# Mutating a minibinder against a nuclear transport factor 2 family protein

A loop arginine, met by both polar and nonpolar binder side chains, is the most distinctive residue of this site on a nuclear transport factor 2 family protein from Candidatus Binatus sp. The binder is a helical protein of 74 residues. All structures and binding outcomes here come from computation, not measurement.

Target sequence: MNETENRNAAEQKEIAALEQQEAEAMLGSDASRLQTLWADDMVVNSTANLIAGKQLLLEMVKNGRLKLRIYERRPVRIEVFTDLVVTTGHEVSQLIGDTAMFKLFTSYMNVWAKRGGNWQLLARHVGLIQREKPEPTQ

Starting binder, the first lead: MKKFKTIPEMFKAQDKVLALARKRFKKDLKELKASGNATEEDIDDLREYFAMLHYEALMGGDYGVNLVAKILNQ

Co-folded model of the target and the binder:
């Protein structure tokens, strides 16, 4: 294995860990961790037709407007480029709300970029595959 | 469609819309059950409708808040 292949494998492992950490921070409403994981110029395009940046998303987390009962992420591919790592995969999510909420099955793409020696999430796109009807509250 | 000047202003409008949606859901559910012939499917459909409104209001930014407000004020 040459030096480039070794470096790519190391970066894939590092990004896989960050993917898990970001998902855990989302599930746990950990705004402090998300603040460090998200690039200041991050752009997210979501299933709700919202195009959002870091500021709005952090305020949603801090104010309890993005609380999740379910958030499961399954990366499928982690592709290393010169200055970027692109991950693609699937997610299952469900918000906590005042009424029963949909369970969403989605595909995603995350773009990670190295900023000042740290990998940060720069861009994210989420595509809806299926909504599962909300269950009766018990 | 109203563009909110600040995030706190949008959140304030969002809270009003979500509260209105909660009241409307409770009222519609009570009326549906009082009809005497509501099926589980009828109740599930009502729940699904209000789940959609809540999702749009919560996750749709300015657009979602304004859309759900328009629907609920009819």

That arginine is target Arg65, reached by Phe11, Gln14 and Asp15 on the binder's first helix and Leu58 on its second. The second helix also runs past target Phe102 toward Lys133.

## Met10Lys + His54Tyr

In the first step, Met10Lys + His54Tyr leaves predicted binding about level, and the starting design remains the current lead. On the first helix, Lys10 rests against target Leu56, which methionine only grazed. On the second, Tyr54 keeps the histidine's contact with target Met101 but loses Thr99.

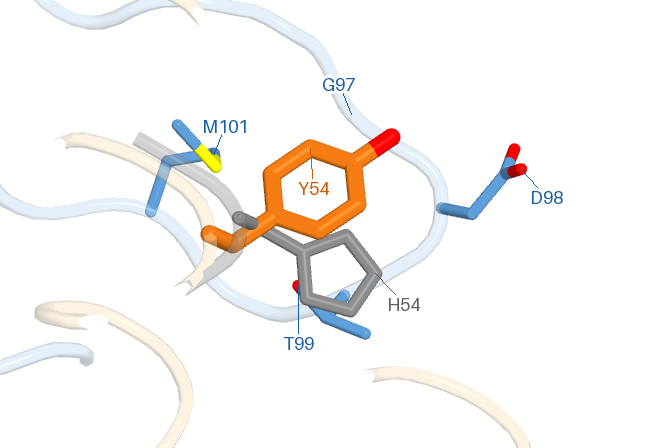
His54Tyr beside target Gly97, Asp98, Thr99 and Met101, with the old side chain gray, the new one orange and target residues blue, as in all close-ups. In every panel, a dashed line is a polar contact in that particular model; some don't hold up in repeat predictions, and the text doesn't count them.

## Glu48Tyr + Met52Arg

Glu48Tyr + Met52Arg is expected to make little difference and is not kept. Both second-helix positions retain contact with target Phe102 and now reach Arg131. However, Arg52 brings a positive charge close to that arginine, which may offset the added packing.

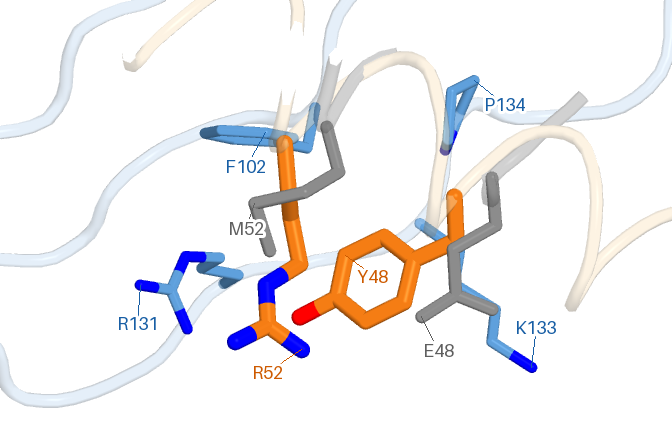
Glu48Tyr + Met52Arg near target Phe102, Arg131, Lys133 and Pro134.

## Gln14Trp

Gln14Trp comes out far behind in the prediction and is dropped. The glutamine hydrogen-bonds to target Arg65, whereas the tryptophan variant cannot be placed reliably on the target. Losing that bond and adding a bulky ring are both plausible causes.

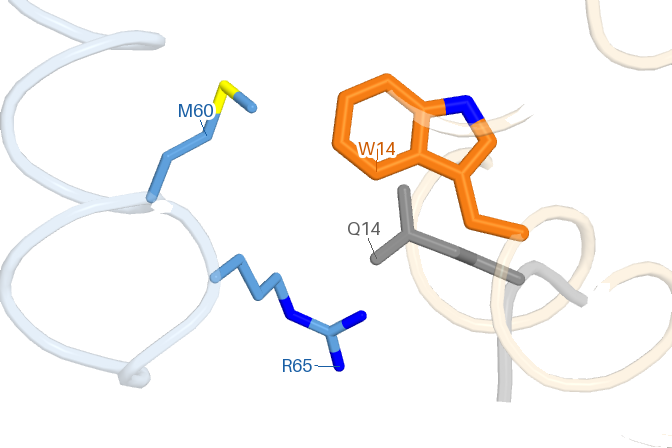
Gln14Trp near target Met60 and Arg65.

## Asp15Ile

Asp15Ile is expected to hurt greatly, so aspartate stays. Isoleucine still touches target Arg65 but cannot reproduce the salt bridge. Nonpolar contact appears to be a poor substitute for an opposite charge here.

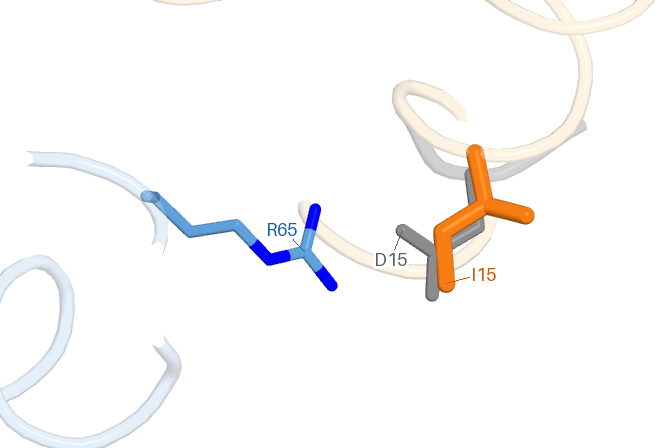
Asp15Ile beside target Arg65.

## Met52Trp

With Met52Trp, the prediction hardly moves, and the current lead stands. Tryptophan lies against target Phe102 just as methionine does. The larger ring finds no new partner, suggesting that bulk alone offers little at this position.

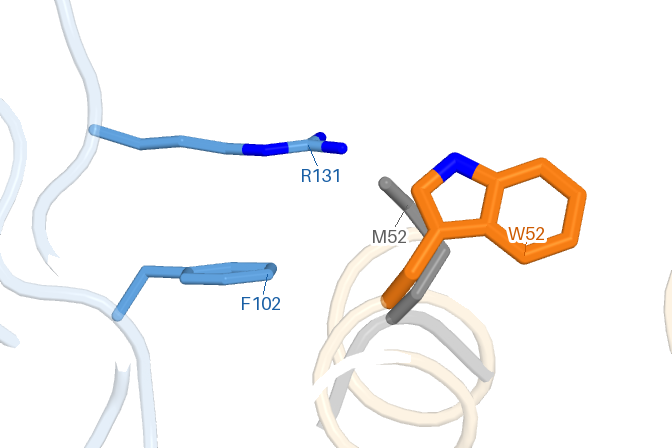
Met52Trp near target Phe102 and Arg131.

## Arg22Thr + His54Tyr

Arg22Thr + His54Tyr comes out ahead in the prediction and becomes the current lead. On the first helix, Thr22 still touches target Asp98 but gives up the arginine's salt bridge. Tyr54 extends the histidine's contacts to Gly97 and Asp98, hydrogen-bonding to both the side chain and backbone of Asp98.

Tyr54 lacks these bonds in the first step, where Arg22 is present. The shorter threonine may free Asp98 for the tyrosine hydroxyl, but neither mutation is tested alone, so the credit belongs to the pair.

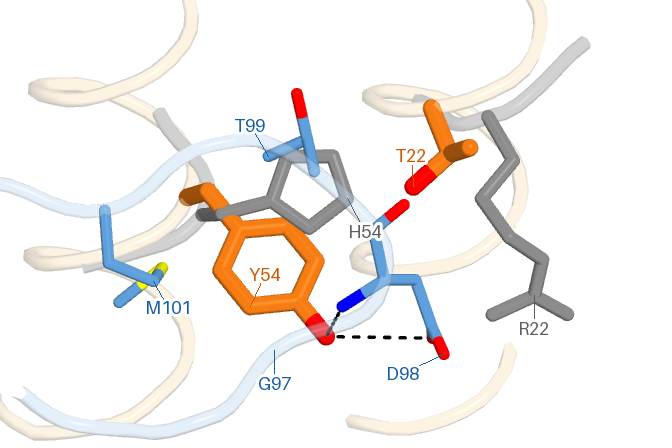
Arg22Thr + His54Tyr near target Gly97, Asp98, Thr99 and Met101.

## Met59Phe

Met59Phe is expected to hurt substantially and is discarded. At the end of the second helix, methionine fits among target Met60, Leu66 and Leu95. Phenylalanine keeps these neighbors and adds Ala48, yet binder Tyr54 loses a hydrogen bond to target Asp98. The rigid ring may shift the helix where a flexible chain can adapt.

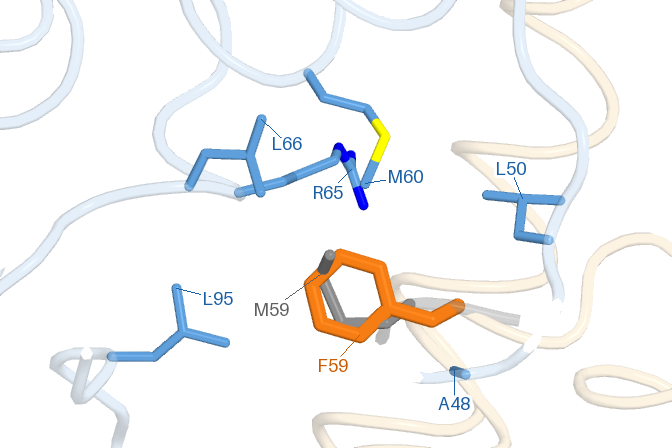
Met59Phe among target Ala48, Leu50, Met60, Arg65, Leu66 and Leu95.

## Phe11Leu

Phe11Leu falls behind the current lead in the prediction, and phenylalanine is retained. Its ring spans target Leu56, Glu59, Met60, Asn63 and Arg65, while leucine reaches only Arg65. Binder Met59 also loses touch with target Met60. A smaller hydrophobic side chain seems unable to cover this patch.

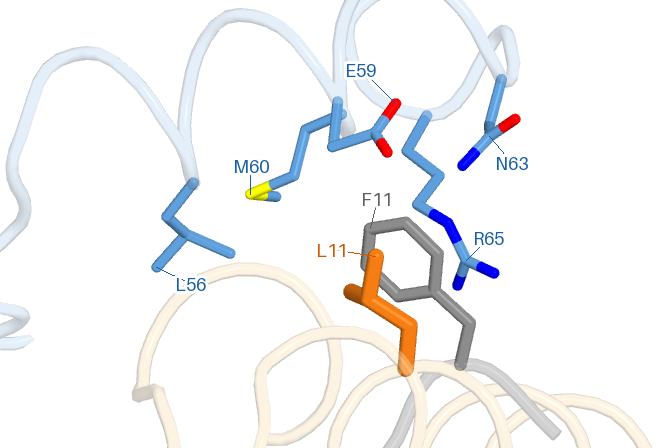
Phe11Leu facing target Leu56, Glu59, Met60, Asn63 and Arg65.

## Leu58Val

The prediction puts Leu58Val far behind, and it is not adopted. Leucine sits firmly against target Arg65, whereas valine only brushes Met60, Arg65 and Leu95. Binder Tyr54 again loses a hydrogen bond to target Asp98. Valine's shorter reach and weaker preference for helices could both contribute.

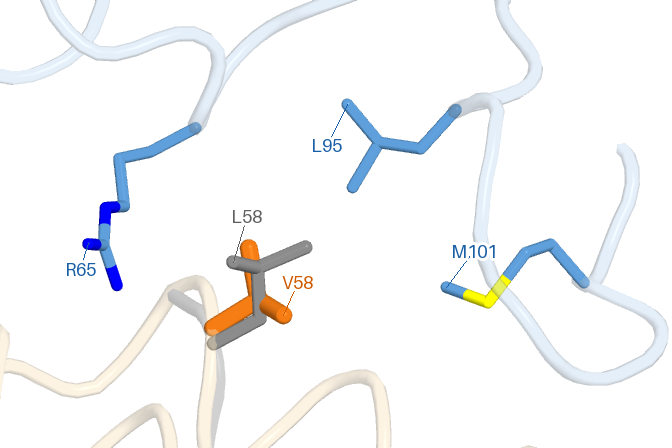
Leu58Val near target Arg65, Leu95 and Met101.

## Met52Asp

Met52Asp is expected to help and joins the current lead. Aspartate preserves the contact with target Phe102 and adds a salt bridge to Arg131. Methionine, tryptophan and arginine cannot pair with that positive charge, so the bridge is the likely source of the gain.

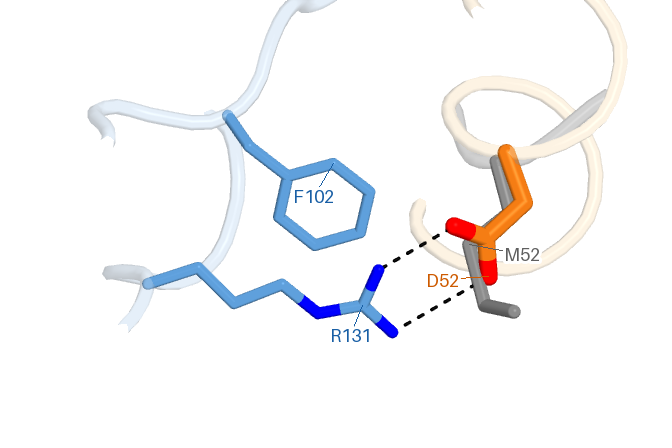
Met52Asp beside target Phe102 and Arg131.

## Phe25Tyr + Glu48Leu

Phe25Tyr + Glu48Leu comes out behind in the prediction and is set aside. First-helix position 25 only skims target Thr99 with either ring. Leu48 keeps contact with target Phe102, Lys133 and Pro134 but lacks the salt bridge to Lys133 that Glu48 makes in the current lead. That loss may matter, although the two mutations cannot be separated.

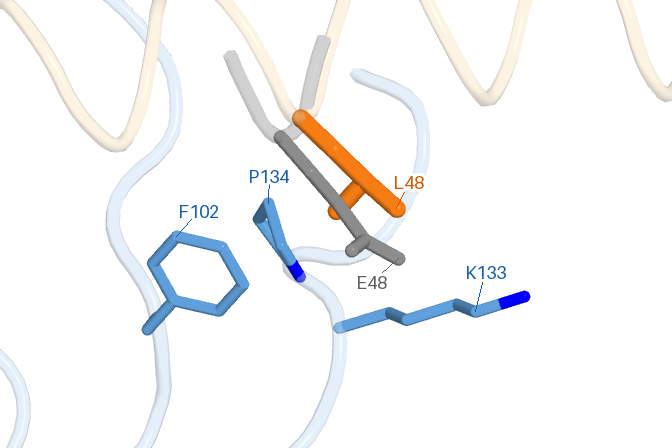
Glu48Leu near target Phe102, Lys133 and Pro134.

## Met10Lys

On its own, Met10Lys is expected neither to help nor to hurt appreciably, so methionine stays. Lysine again makes closer contact with target Leu56, and binder Met59 gains a backbone hydrogen bond to target Leu50. Position 10 appears to be a tolerant spot at the interface edge.

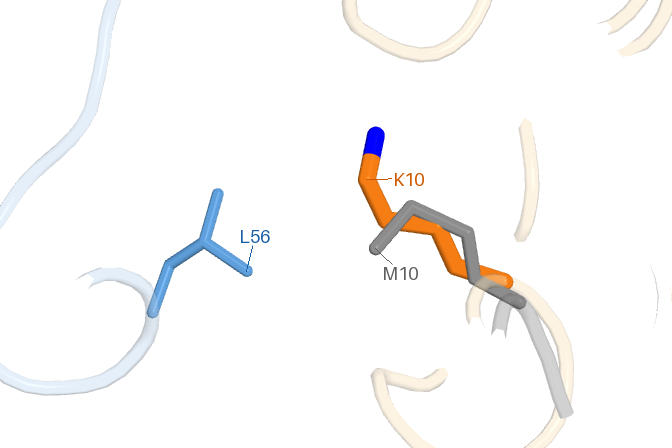
Met10Lys beside target Leu56.

## Glu48Pro + Glu56Ile

Glu48Pro + Glu56Ile is expected to hurt badly, and neither mutation is kept. Pro48 retains only target Phe102, losing Pro134 and the salt bridge to Lys133. Ile56, also on the second helix, glances off target Ala48 and Leu50, where glutamate has no stable contact. Proline lacks the backbone hydrogen a helix needs, making it the likelier but unproven cause.

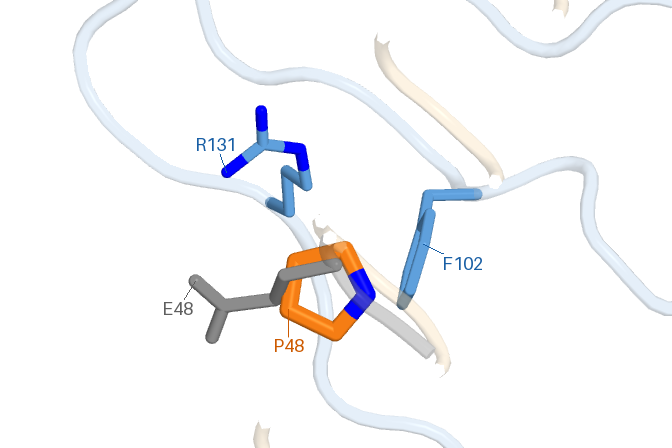
Glu48Pro near target Phe102 and Arg131, with the old binder overlaid on the new pose.

## Phe11Arg

Phe11Arg trails the current lead by a wide margin in the prediction and is dropped. The ring's broad contact from target Leu56 to Arg65 gives way to an uncertain binding arrangement. Arginine probably suits the nonpolar surface poorly and may also repel Arg65.

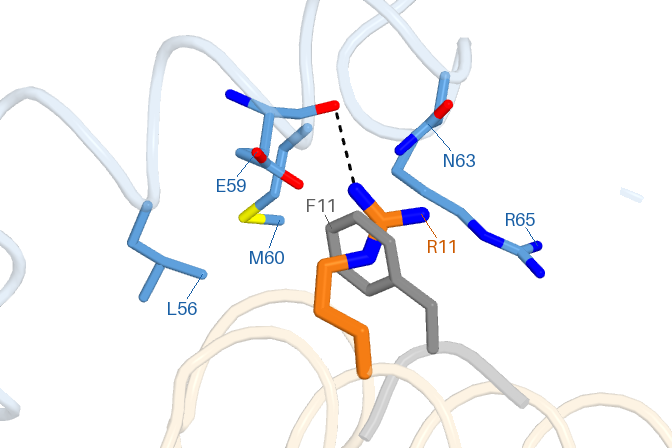
Phe11Arg near target Leu56, Glu59, Met60, Asn63 and Arg65.

## Tyr63Phe

Tyr63Phe comes out about even in the prediction, leaving the current lead unchanged. This third-helix position makes no lasting target contact with either side chain, which probably explains why removing the hydroxyl matters so little.

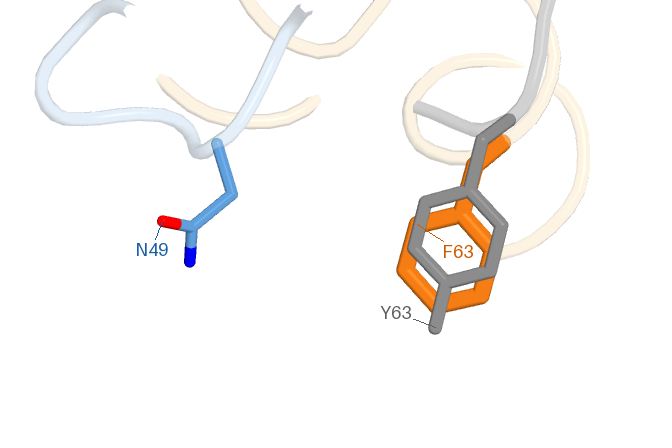
Tyr63Phe with target Asn49.

## Glu48Arg + Ala51Asp

A large predicted loss follows Glu48Arg + Ala51Asp, and the pair is discarded. Arg48 replaces the salt bridge to target Lys133 with a like charge nearby. One turn along, Asp51 keeps the alanine's contact with target Phe102 but loses Pro134, and binder Arg47 leaves target Ala100, Pro134 and Pro136. Repulsion, a charge against a nonpolar surface, or both may loosen this region.

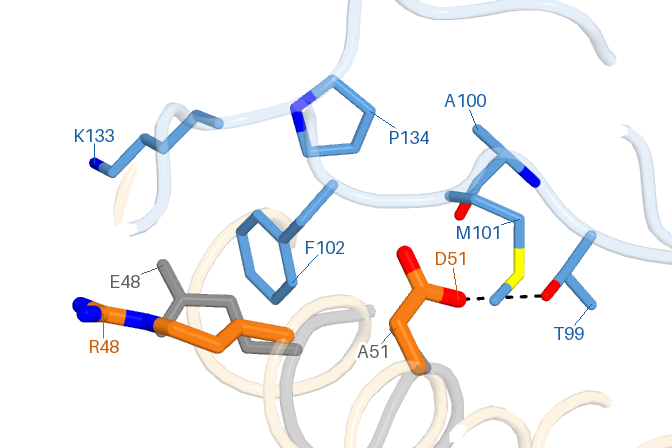
Glu48Arg + Ala51Asp near target Thr99, Ala100, Met101, Phe102, Lys133 and Pro134.

## Phe11Asp + Arg47Gln

Phe11Asp + Arg47Gln comes out far behind in the prediction and is not carried forward. In the current lead, Phe11 covers the patch around target Met60, and Arg47 touches target Ala100, Pro134 and Pro136. The variant yields no dependable model of the complex. Earlier Phe11 replacements point toward the missing ring, but Arg47Gln may contribute.

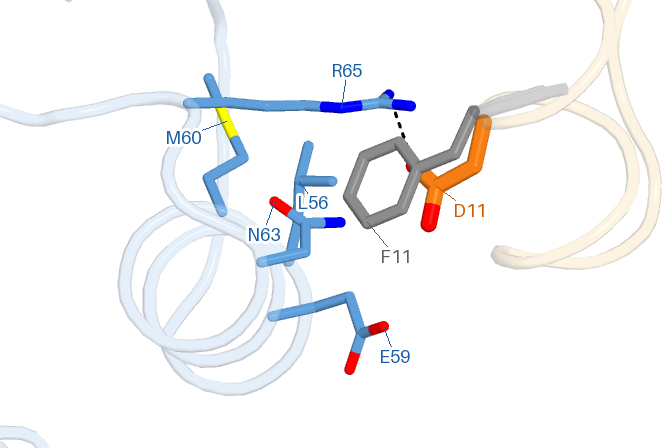
Phe11Asp near target Leu56, Glu59, Met60, Asn63 and Arg65.

## Glu48Trp

Glu48Trp is expected to help, and this step gives a new current lead. Tryptophan keeps target Phe102, Lys133 and Pro134 while extending to Arg131 and Glu132. The glutamate's salt bridge disappears, but binder Asp44 now pairs with Lys133. Binder Asp52 leaves Phe102 yet holds its bridge to Arg131.

Broad ring coverage together with the replacement bridge probably explains the gain. Tyrosine brings no such benefit earlier, but there it is accompanied by Arg52.

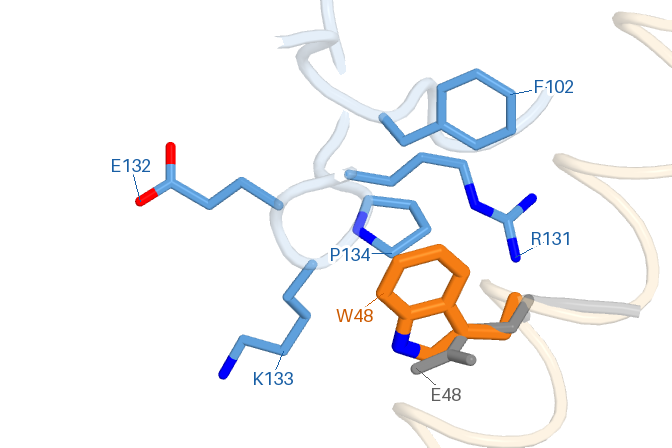
Glu48Trp against target Phe102, Arg131, Glu132, Lys133 and Pro134.

## Asp52Asn

Asp52Asn comes out far behind in the prediction, so aspartate stays. Asparagine touches target Phe102 and hydrogen-bonds to Arg131 but cannot form the salt bridge. Elsewhere, binder Thr22 and Phe25 lose target Asp98 and Thr99. The nearly identical shapes implicate charge, although the earlier tolerance of uncharged residues here suggests that the wider shifts also matter.

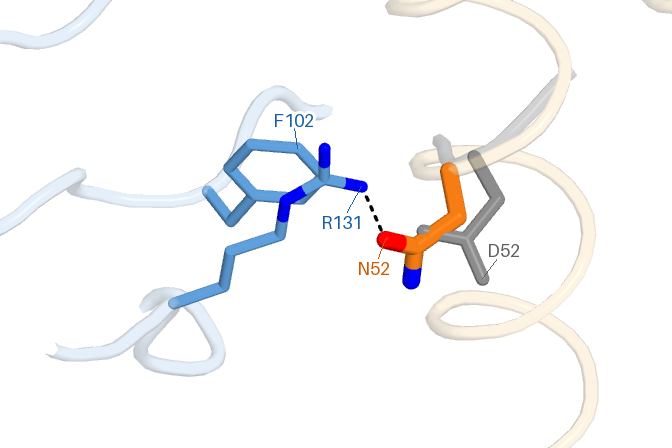
Asp52Asn beside target Phe102 and Arg131.

## The final design

The best design overall carries Arg22Thr + Glu48Trp + Met52Asp + His54Tyr. It comes out far ahead of the starting binder in the prediction, with a confidently modelled interface.

Final sequence: MKKFKTIPEMFKAQDKVLALATKRFKKDLKELKASGNATEEDIDDLRWYFADLYYEALMGGDYGVNLVAKILNQ

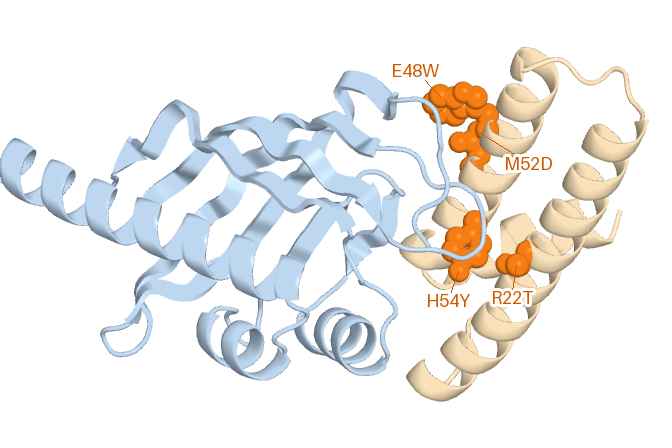
The whole final complex, with the target pale blue, the binder pale orange and side chains that differ from the start as orange spheres.

## What the target wants from a binder

Around target Arg65, the predictions favor a broad aromatic ring at binder position 11, a hydrogen-bonding glutamine at 14, a negative charge at 15 and leucine's reach at 58. Flexible methionine at 59 suits the hydrophobic cluster of target Met60, Leu66 and Leu95. Binder Ile7 and Tyr55 also contact the target throughout, but are never varied.

At target Asp98, the predictions favor binder Tyr54 as a hydrogen-bond partner, together with the short Thr22. Near target Phe102, Arg131 and Lys133, they favor a large ring at binder position 48 flanked by negative charges at 44 and 52, with Ala51 retained.

The predictions argue against smaller or charged residues at binder position 11, tryptophan at 14, removing the charge at 15 or 52, valine at 58 and phenylalanine at 59. Proline or arginine at 48 and aspartate at 51 also look unfavorable, though each is tested only within a pair. Positions 10 and 63 tolerate the mutations tried without a predicted gain.